The target was a (2Fe-2S) ferredoxin domain-containing protein from the PVC group.

Target sequence: MGVKMTICIGSSCFARGNAENVKIVEDFIAQRGLSDELDIELSGGLCTNNCPDGPVVIVNEKIYKHVNADVMQEIMEHYFPRKRIEK

Starting binder: SGPLMVRAMEMVIEELRRKVEEEPAQAEREIKMVRAVFKRMKKGASKEMRKIFRRNIKELKKLLKRAKEVKALLANN

Predicted starting complex, target first:
């Protein structure tokens, strides 16, 4: 079972924070070994110039708006939480 | 860290390449922002990724020059 994520890489979203969010996601996947768990799509068609919702990230059809780096990290932790080892 | 960022950079540059011809003033503003982002991200990048950032920063400089040329052409109709 996988999670599908679409990251808006329209030039406005990219420059306003999704460039950093791409790095956050890529680093998270590598550090946790999640390459088979997350299906990533990059899309330029999600926003226009000065998109009011940007930066935009979509996960399993849920639209996240105004995604800064802290929010991006929280999204990743939400979908891929660390499990405590009992005892 | 690598293949996804590389693909993202390629797609953004391709979008800007098209935008330079259609909306050069907007493209100029966005190219400046994206170059600044790439320069910042290059500082923290691995040796291999720094080469890719440097190449793409250079490509963006070419597009910036083209955007200014297109703006001038449209102003001189």
């Amino acid at each position: 079972m996988g999670v599908k994520m679409t990251i808006c890489i329209g030039s406005s979203c990219f420059a306003r924070g999704n460039a950093e969010n791409v790095k956050i996601v890529e680093d998270f996947i590598a550090q946790r070994g999640l390459s088979d768990e997350l299906d990533i799509e990059l899309s330029g068609g999600l926003c226009t110039n000065n998109c009011p919702d940007g930066p935009v990230v979509i996960v399993n059809e849920k639209i996240y708006k105004h995604v800064n780096a802290d929010v991006m990290q929280e999204i990743m932790e939400h979908y891929f939480p660390r499990k405590r080892i009992e005892k | 860290s690598g293949p996804l960022m590389v693909r993202a950079m390629e797609m953004v540059i391709e979008e800007l390449r098209r935008k330079v011809e259609e909306e050069p003033a907007q493209a100029e503003r966005e190219i400046k922002m994206v170059r600044a982002v790439f320069k910042r991200m290059k500082k923290g990048a691995s040796k291999e990724m720094r080469k890719i950032f440097r190449r793409n920063i250079k490509e963006l400089k070419k597009l910036l020059k083209r955007a200014k040329e297109v703006k001038a052409l449209l102003a001189n109709n």

Every structure and outcome here came from prediction, and none was measured in an experiment.

## Step 1: Met5 and Arg7

Changing the binder's Met5 to Tyr and Arg7 to Glu ranked lower than the starting design, which remained the baseline. Tyr5 reached target Phe14 and Ala19 but left Lys23, while Glu7 still lay against target Leu42. Binder Phe38 lost target Phe14, so the new ring may have disturbed existing packing.

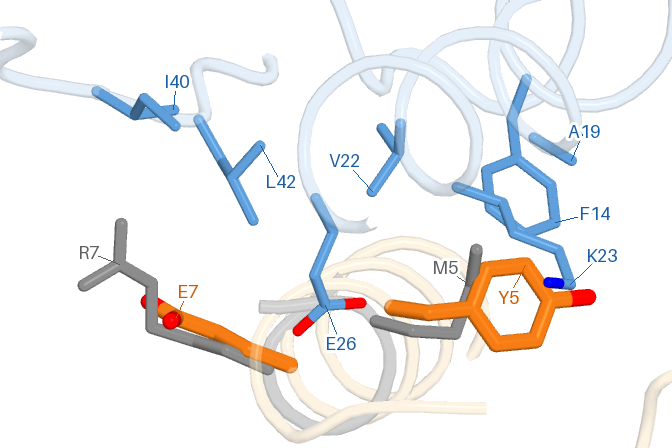
Met5 to Tyr and Arg7 to Glu near target Phe14 and Leu42, with old side chains gray, new ones orange and target residues blue. Throughout, dashed lines are the polar contacts of just the one model drawn; the description keeps to bonds found in a majority of the models.

## Step 2: Ala8 and Val12

Ala8 to Gln with Val12 to Met scored far below the baseline. Ala8 had rested on target Val22, and glutamine extended to Ile9 and Phe14, which binder position 12 still touched. Pushing a polar amide into this hydrophobic patch was plausibly costly.

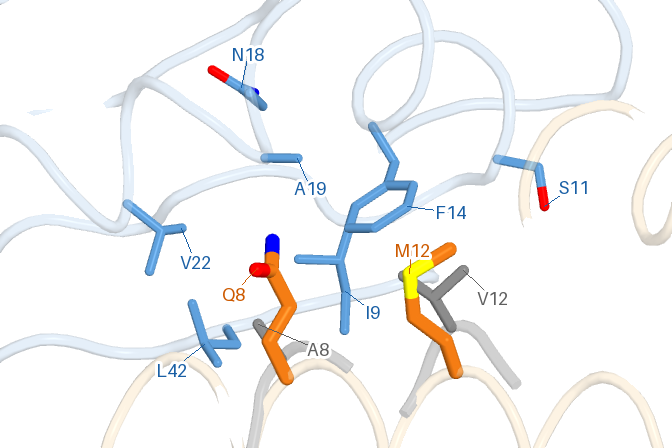
Ala8 to Gln and Val12 to Met beside target Ile9, Phe14 and Val22.

## Step 3: Met11 and Glu15

Met11 to Arg and Glu15 to Leu left the ranking essentially unchanged and were not kept. Arg11 traded packing against target Leu42 for a hydrogen bond to its backbone. Leu15 gave up target Gly10 and the Ser11 hydrogen bond to touch Ile9. These exchanges may have balanced.

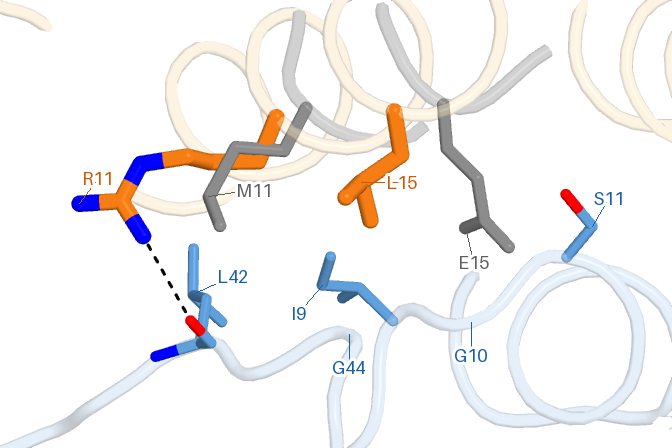
Met11 to Arg and Glu15 to Leu near target Ile9, Ser11 and Leu42.

## Step 4: Leu4 and Val12

With Leu4 to Met and Val12 to Leu, the design scored about level with the baseline, which stood. Met4 preserved leucine's contacts and added target Val25, while Leu12 kept target Phe14 and exchanged Ile9 for Ser11. Both sites apparently tolerated these hydrophobic alternatives.

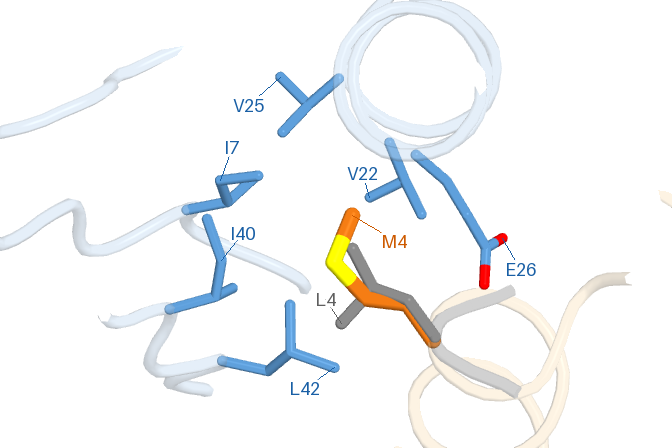
Leu4 to Met among target Val22, Val25, Ile40 and Leu42.

## Step 5: Val12 and Glu23

Val12 to Ala plus Glu23 to Gln made little difference to predicted affinity, and neither was retained. The shorter Ala12 lost target Ile9 but held Phe14. In a binder loop, Gln23 gained a hydrogen bond to target Asn49, possibly offsetting that loss.

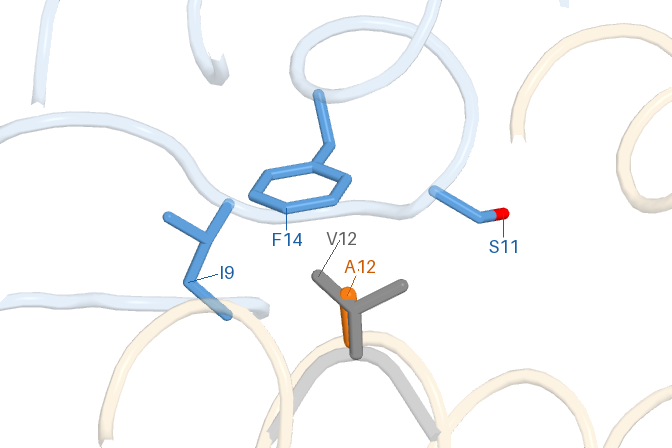
Val12 to Ala beside target Ile9 and Phe14.

## Step 6: Pro3 and Val37

Pro3 to Ala and Val37 to Thr were expected to enhance affinity, and both entered the baseline. Proline had only grazed target Glu26, whereas Ala3 made a backbone hydrogen bond to it. Alanine has the amide hydrogen that proline lacks, which probably suited a helix start facing a carboxylate.

In the second helix, Thr37 left target Ala15 and only brushed Ala19 and Glu20. Binder Glu15 gained a further hydrogen bond to target Ser11, and binder Met33 met target Arg16. Neither replacement was tested alone, so the credit belonged to the pair.

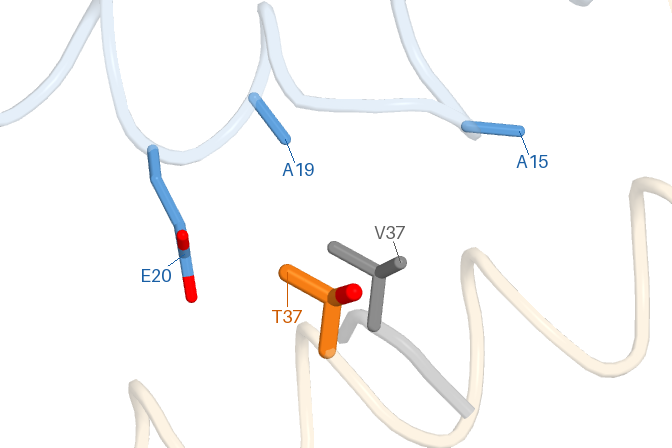
Val37 to Thr near target Ala15, Ala19 and Glu20.

## Step 7: Met5 and Val12

Met5 to Lys with Val12 to Ile ranked far lower than the new baseline. The binder could not be placed reliably, leaving no new contacts to interpret. Met5 had lain against target Val22 and Lys23, so repulsion between lysines was one possible cause.

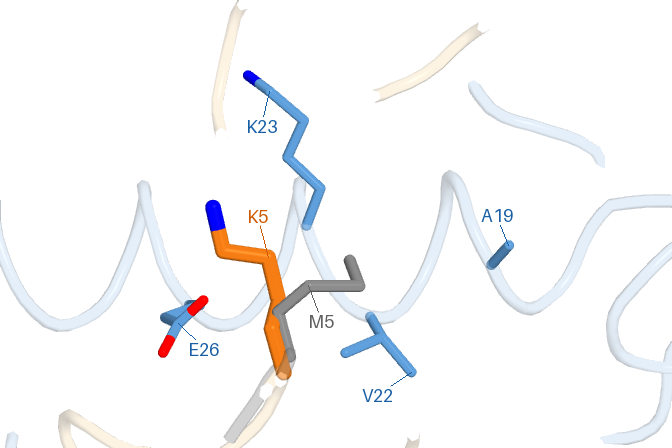
Met5 to Lys near target Val22 and Lys23.

## Step 8: Arg7 and Val12

Arg7 to Leu and Val12 to His were expected to reduce affinity. Leu7 maintained the contact with target Leu42. His12 hydrogen-bonded to the backbone of target Ile9 and touched Ser11, while binder Glu15 and Leu16 lost contacts with that serine. The polar ring may have displaced its neighbors.

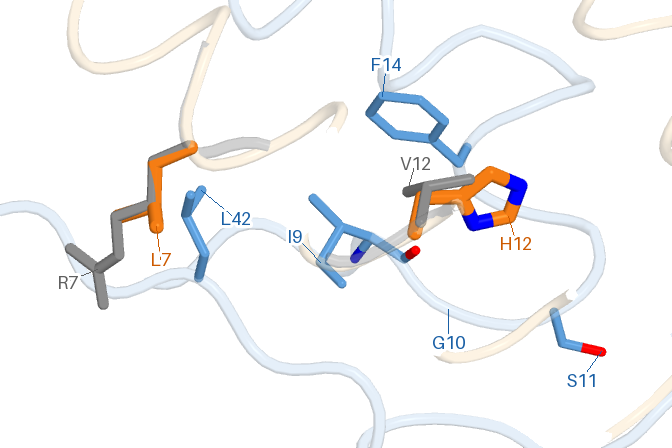
Val12 to His and Arg7 to Leu near target Ile9, Ser11 and Leu42.

## Step 9: Ala3 and Glu30

The design carrying Ala3 to Asn and Glu30 to Ile scored below the baseline. Asn3 preserved the backbone bond to target Glu26. Ile30 still touched target Ser11 but lost Ser12 and could not supply glutamate's hydrogen bond. Binder Lys19 also lost its bond to target Ser11, suggesting a weakened polar network.

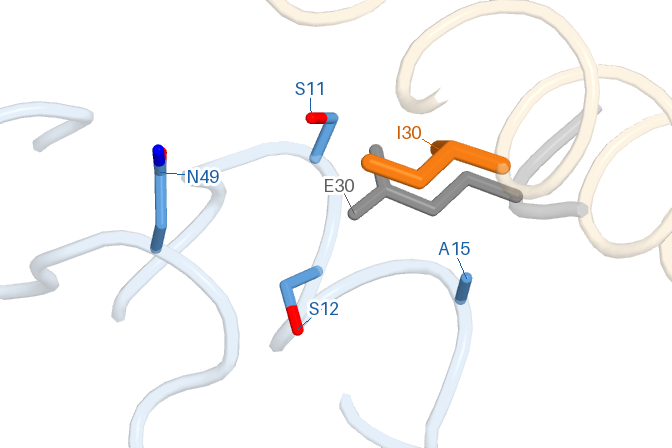
Glu30 to Ile beside target Ser11 and Ser12.

## Step 10: Met5 and Glu15

Met5 to Glu together with Glu15 to Phe roughly tied with the baseline and was not adopted. Glu5 lost target Val22 and sat near the like-charged Glu26. Phe15 exchanged hydrogen bonds to target Ser11 for packing against Ile9 and Gly44. The contacts did not explain why these losses cost so little.

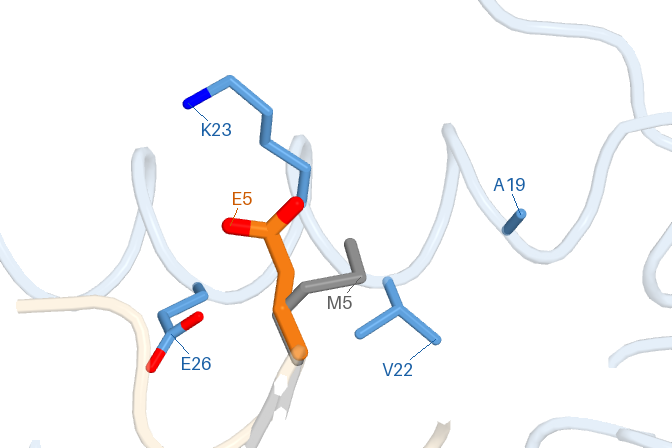
Met5 to Glu near target Lys23 and Glu26.

## Step 11: Ala8 and Leu16

Ala8 to His and Leu16 to Lys scored far below the baseline. No trustworthy binding arrangement emerged. Ala8 had touched target Val22, and Leu16 target Ser11. As in step 2, a larger residue may not have fitted binder position 8, although the added lysine could also have mattered.

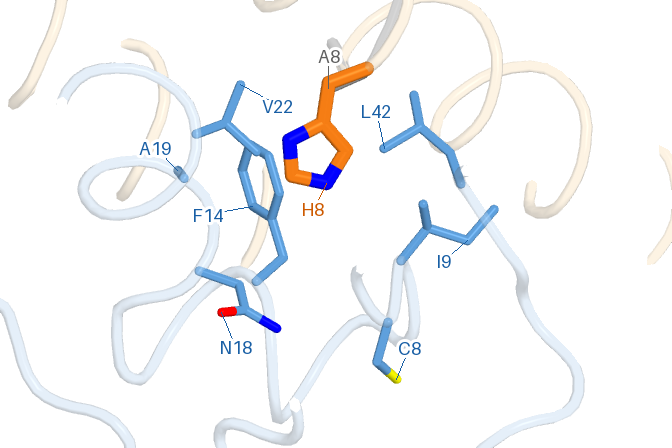
Ala8 to His among target Ile9, Phe14 and Val22.

## Step 12: Gly2 and Val34

Gly2 to Tyr with Val34 to Trp was expected to reduce affinity sharply. Tyr2 lost glycine's backbone bond to target Glu26. Trp34 kept target Phe14 and Ala15 and hydrogen-bonded to Ser11, but binder Glu15 and Lys19 lost bonds to that serine, perhaps crowded by the indole.

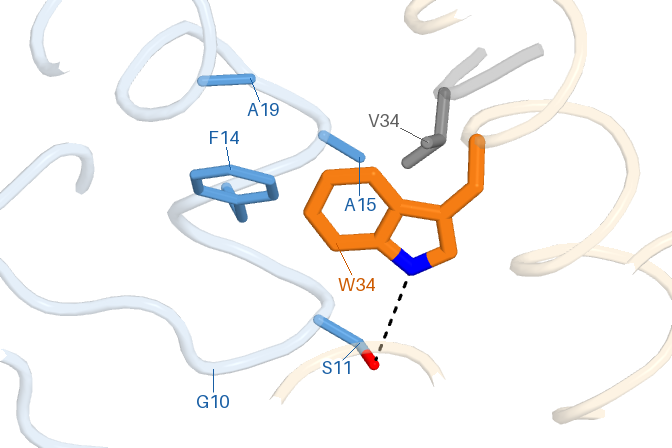
Val34 to Trp beside target Ser11, Phe14 and Ala15.

## Step 13: Leu4 and Phe38

The replacements Leu4 to Phe and Phe38 to Trp ranked much lower than the baseline. Phe4 held target Glu26 and Ile40 but lost Val22 and Leu42, while Trp38 stayed against target Phe14. A flat, rigid ring probably fitted binder position 4 less well than leucine or methionine.

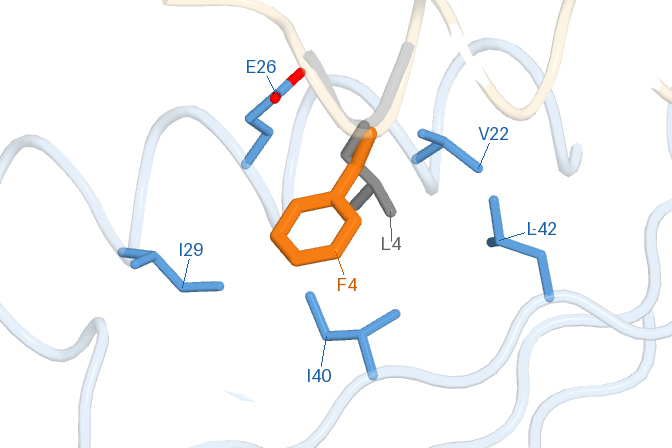
Leu4 to Phe among target Val22, Ile40 and Leu42.

## Step 14: Gly2 and Met11

After Gly2 to Arg and Met11 to Gln, the design scored below the baseline. Gln11 retained target Ile9 and Leu42 and added a hydrogen bond to the latter's backbone. However, binder positions 2, 3 and 5 lost their backbone bonds to target Glu26, suggesting that the helix start had loosened.

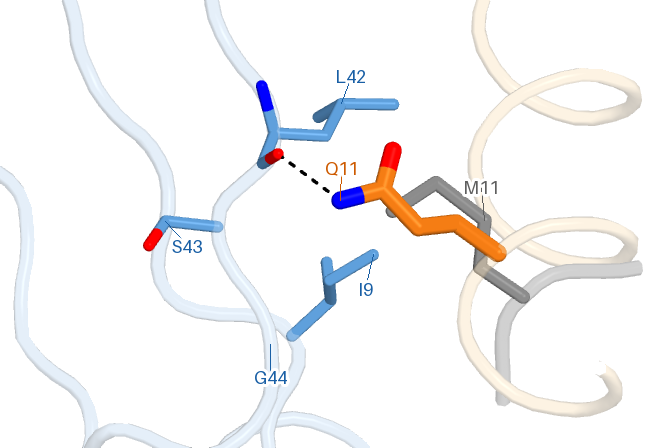
Met11 to Gln near target Ile9 and Leu42.

## Step 15: Ala8 and Glu23

Ala8 to Glu plus Glu23 to Met ranked far lower than the baseline. The modelled complex was too uncertain to read. Methionine could not reproduce the hydrogen bond Glu23 made to target Asn49 in the baseline, and a charge beside target Val22 was probably unfavorable.

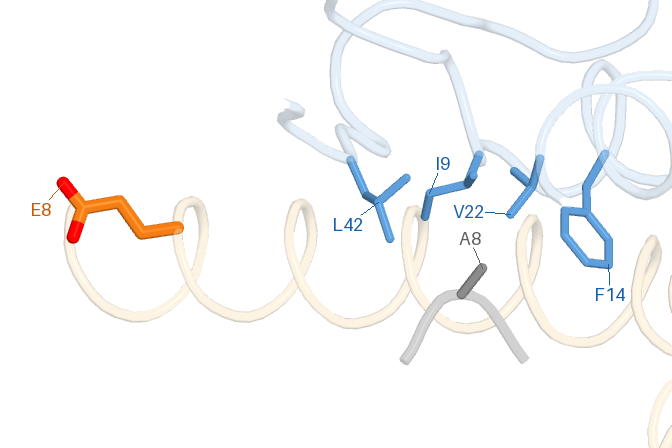
Ala8 to Glu, laid onto the earlier design's pose, near target Phe14 and Val22.

## Step 16: Val12 and Glu23

A large drop in predicted affinity followed Val12 to Glu and Glu23 to Thr. Glu12 left target Ile9 and hydrogen-bonded to Ser11 while remaining against Phe14, and Thr23 lost the bond to target Asn49. Stripping water from a carboxylate in that hydrophobic patch may have outweighed the new bond.

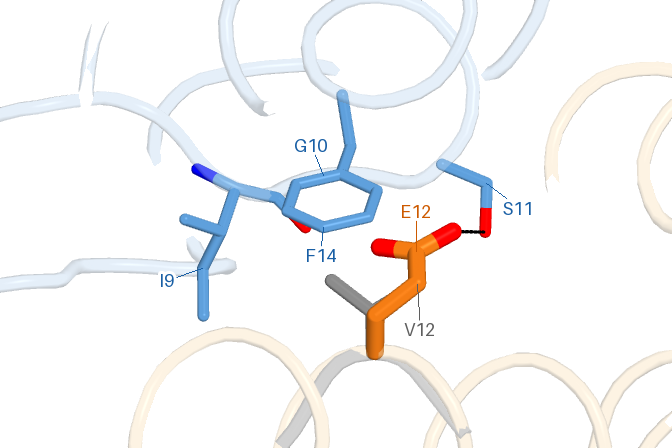
Val12 to Glu beside target Ile9, Ser11 and Phe14.

## Step 17: Ser1 and Glu15

Ser1 to Asn with Glu15 to Phe scored below the baseline. Binder position 1 only skimmed target Glu26 either way. Phe15 again abandoned target Ser11 for Ile9 and Gly44, and binder Lys19 and Glu23 again lost their hydrogen bonds to the target. Since step 10 tolerated Phe15, its effect may have depended on the accompanying replacement.

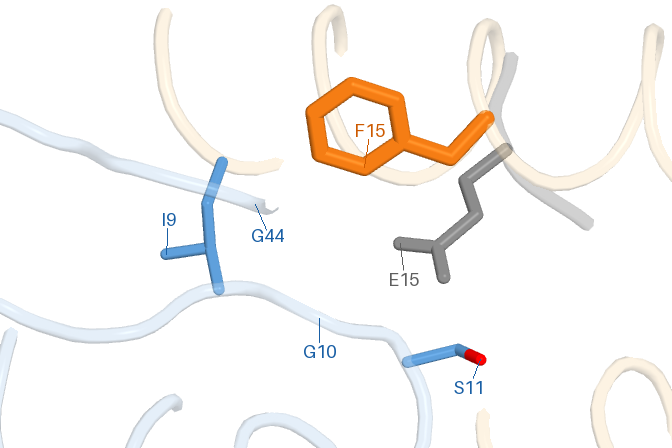
Glu15 to Phe near target Ile9, Ser11 and Gly44.

## Step 18: Glu59 and Leu60

Glu59 to Ile and Leu60 to Ala ranked higher than the baseline and were kept. Neither position, both in the binder's third helix, touched the target consistently before or after. Elsewhere, binder Val34 gained target Ser11, and binder Thr37 gained target Phe14 and Ala15, while binder Glu15 and Leu16 lost packing around target Ser11. The helices may have resettled, but the contacts gave no direct explanation.

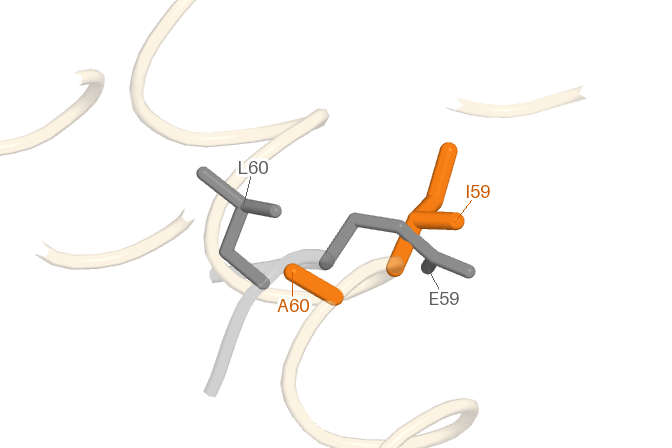
Glu59 to Ile and Leu60 to Ala, with no target residue close enough to draw.

## The resulting design

The best design came from step 18 and ranked higher than the start, carrying Pro3 to Ala, Val37 to Thr, Glu59 to Ile and Leu60 to Ala.

Final binder: SGALMVRAMEMVIEELRRKVEEEPAQAEREIKMVRATFKRMKKGASKEMRKIFRRNIKIAKKLLKRAKEVKALLANN

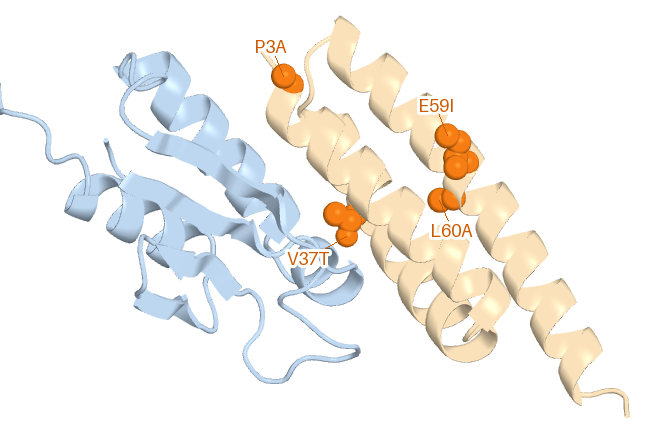
The final complex, with the target pale blue, the binder pale orange and side chains changed from the start as orange spheres.

Because replacements came in pairs, the preferences of single positions remained inferences. The predictions favored a helix start offering the backbone of binder positions 3 to 5 to target Glu26. They also favored nonaromatic hydrophobic side chains at binder positions 4, 5, 11 and 12, covering target Ile9, Phe14, Val22, Ile40 and Leu42, although binder Glu5 and Arg11 were tolerated in particular pairings. Binder position 8 did best as a small alanine.

On the second helix, binder Met33, Thr37, Phe38 and Met41 supplied largely nonpolar packing from target Phe14 to Lys23, and binder Arg40 formed a salt bridge with target Glu20. Polar side chains served the target's Ser11, through binder Glu15, and its Asn49, through binder Lys19 and Glu23.

The predictions disfavored designs with bulky residues at binder positions 2, 8 or 34, an aromatic ring at 4, tyrosine or lysine at 5, or histidine or glutamate at 12. Overall, they favored snug hydrophobic packing bordered by hydrogen bonds to target Glu26 and Ser11.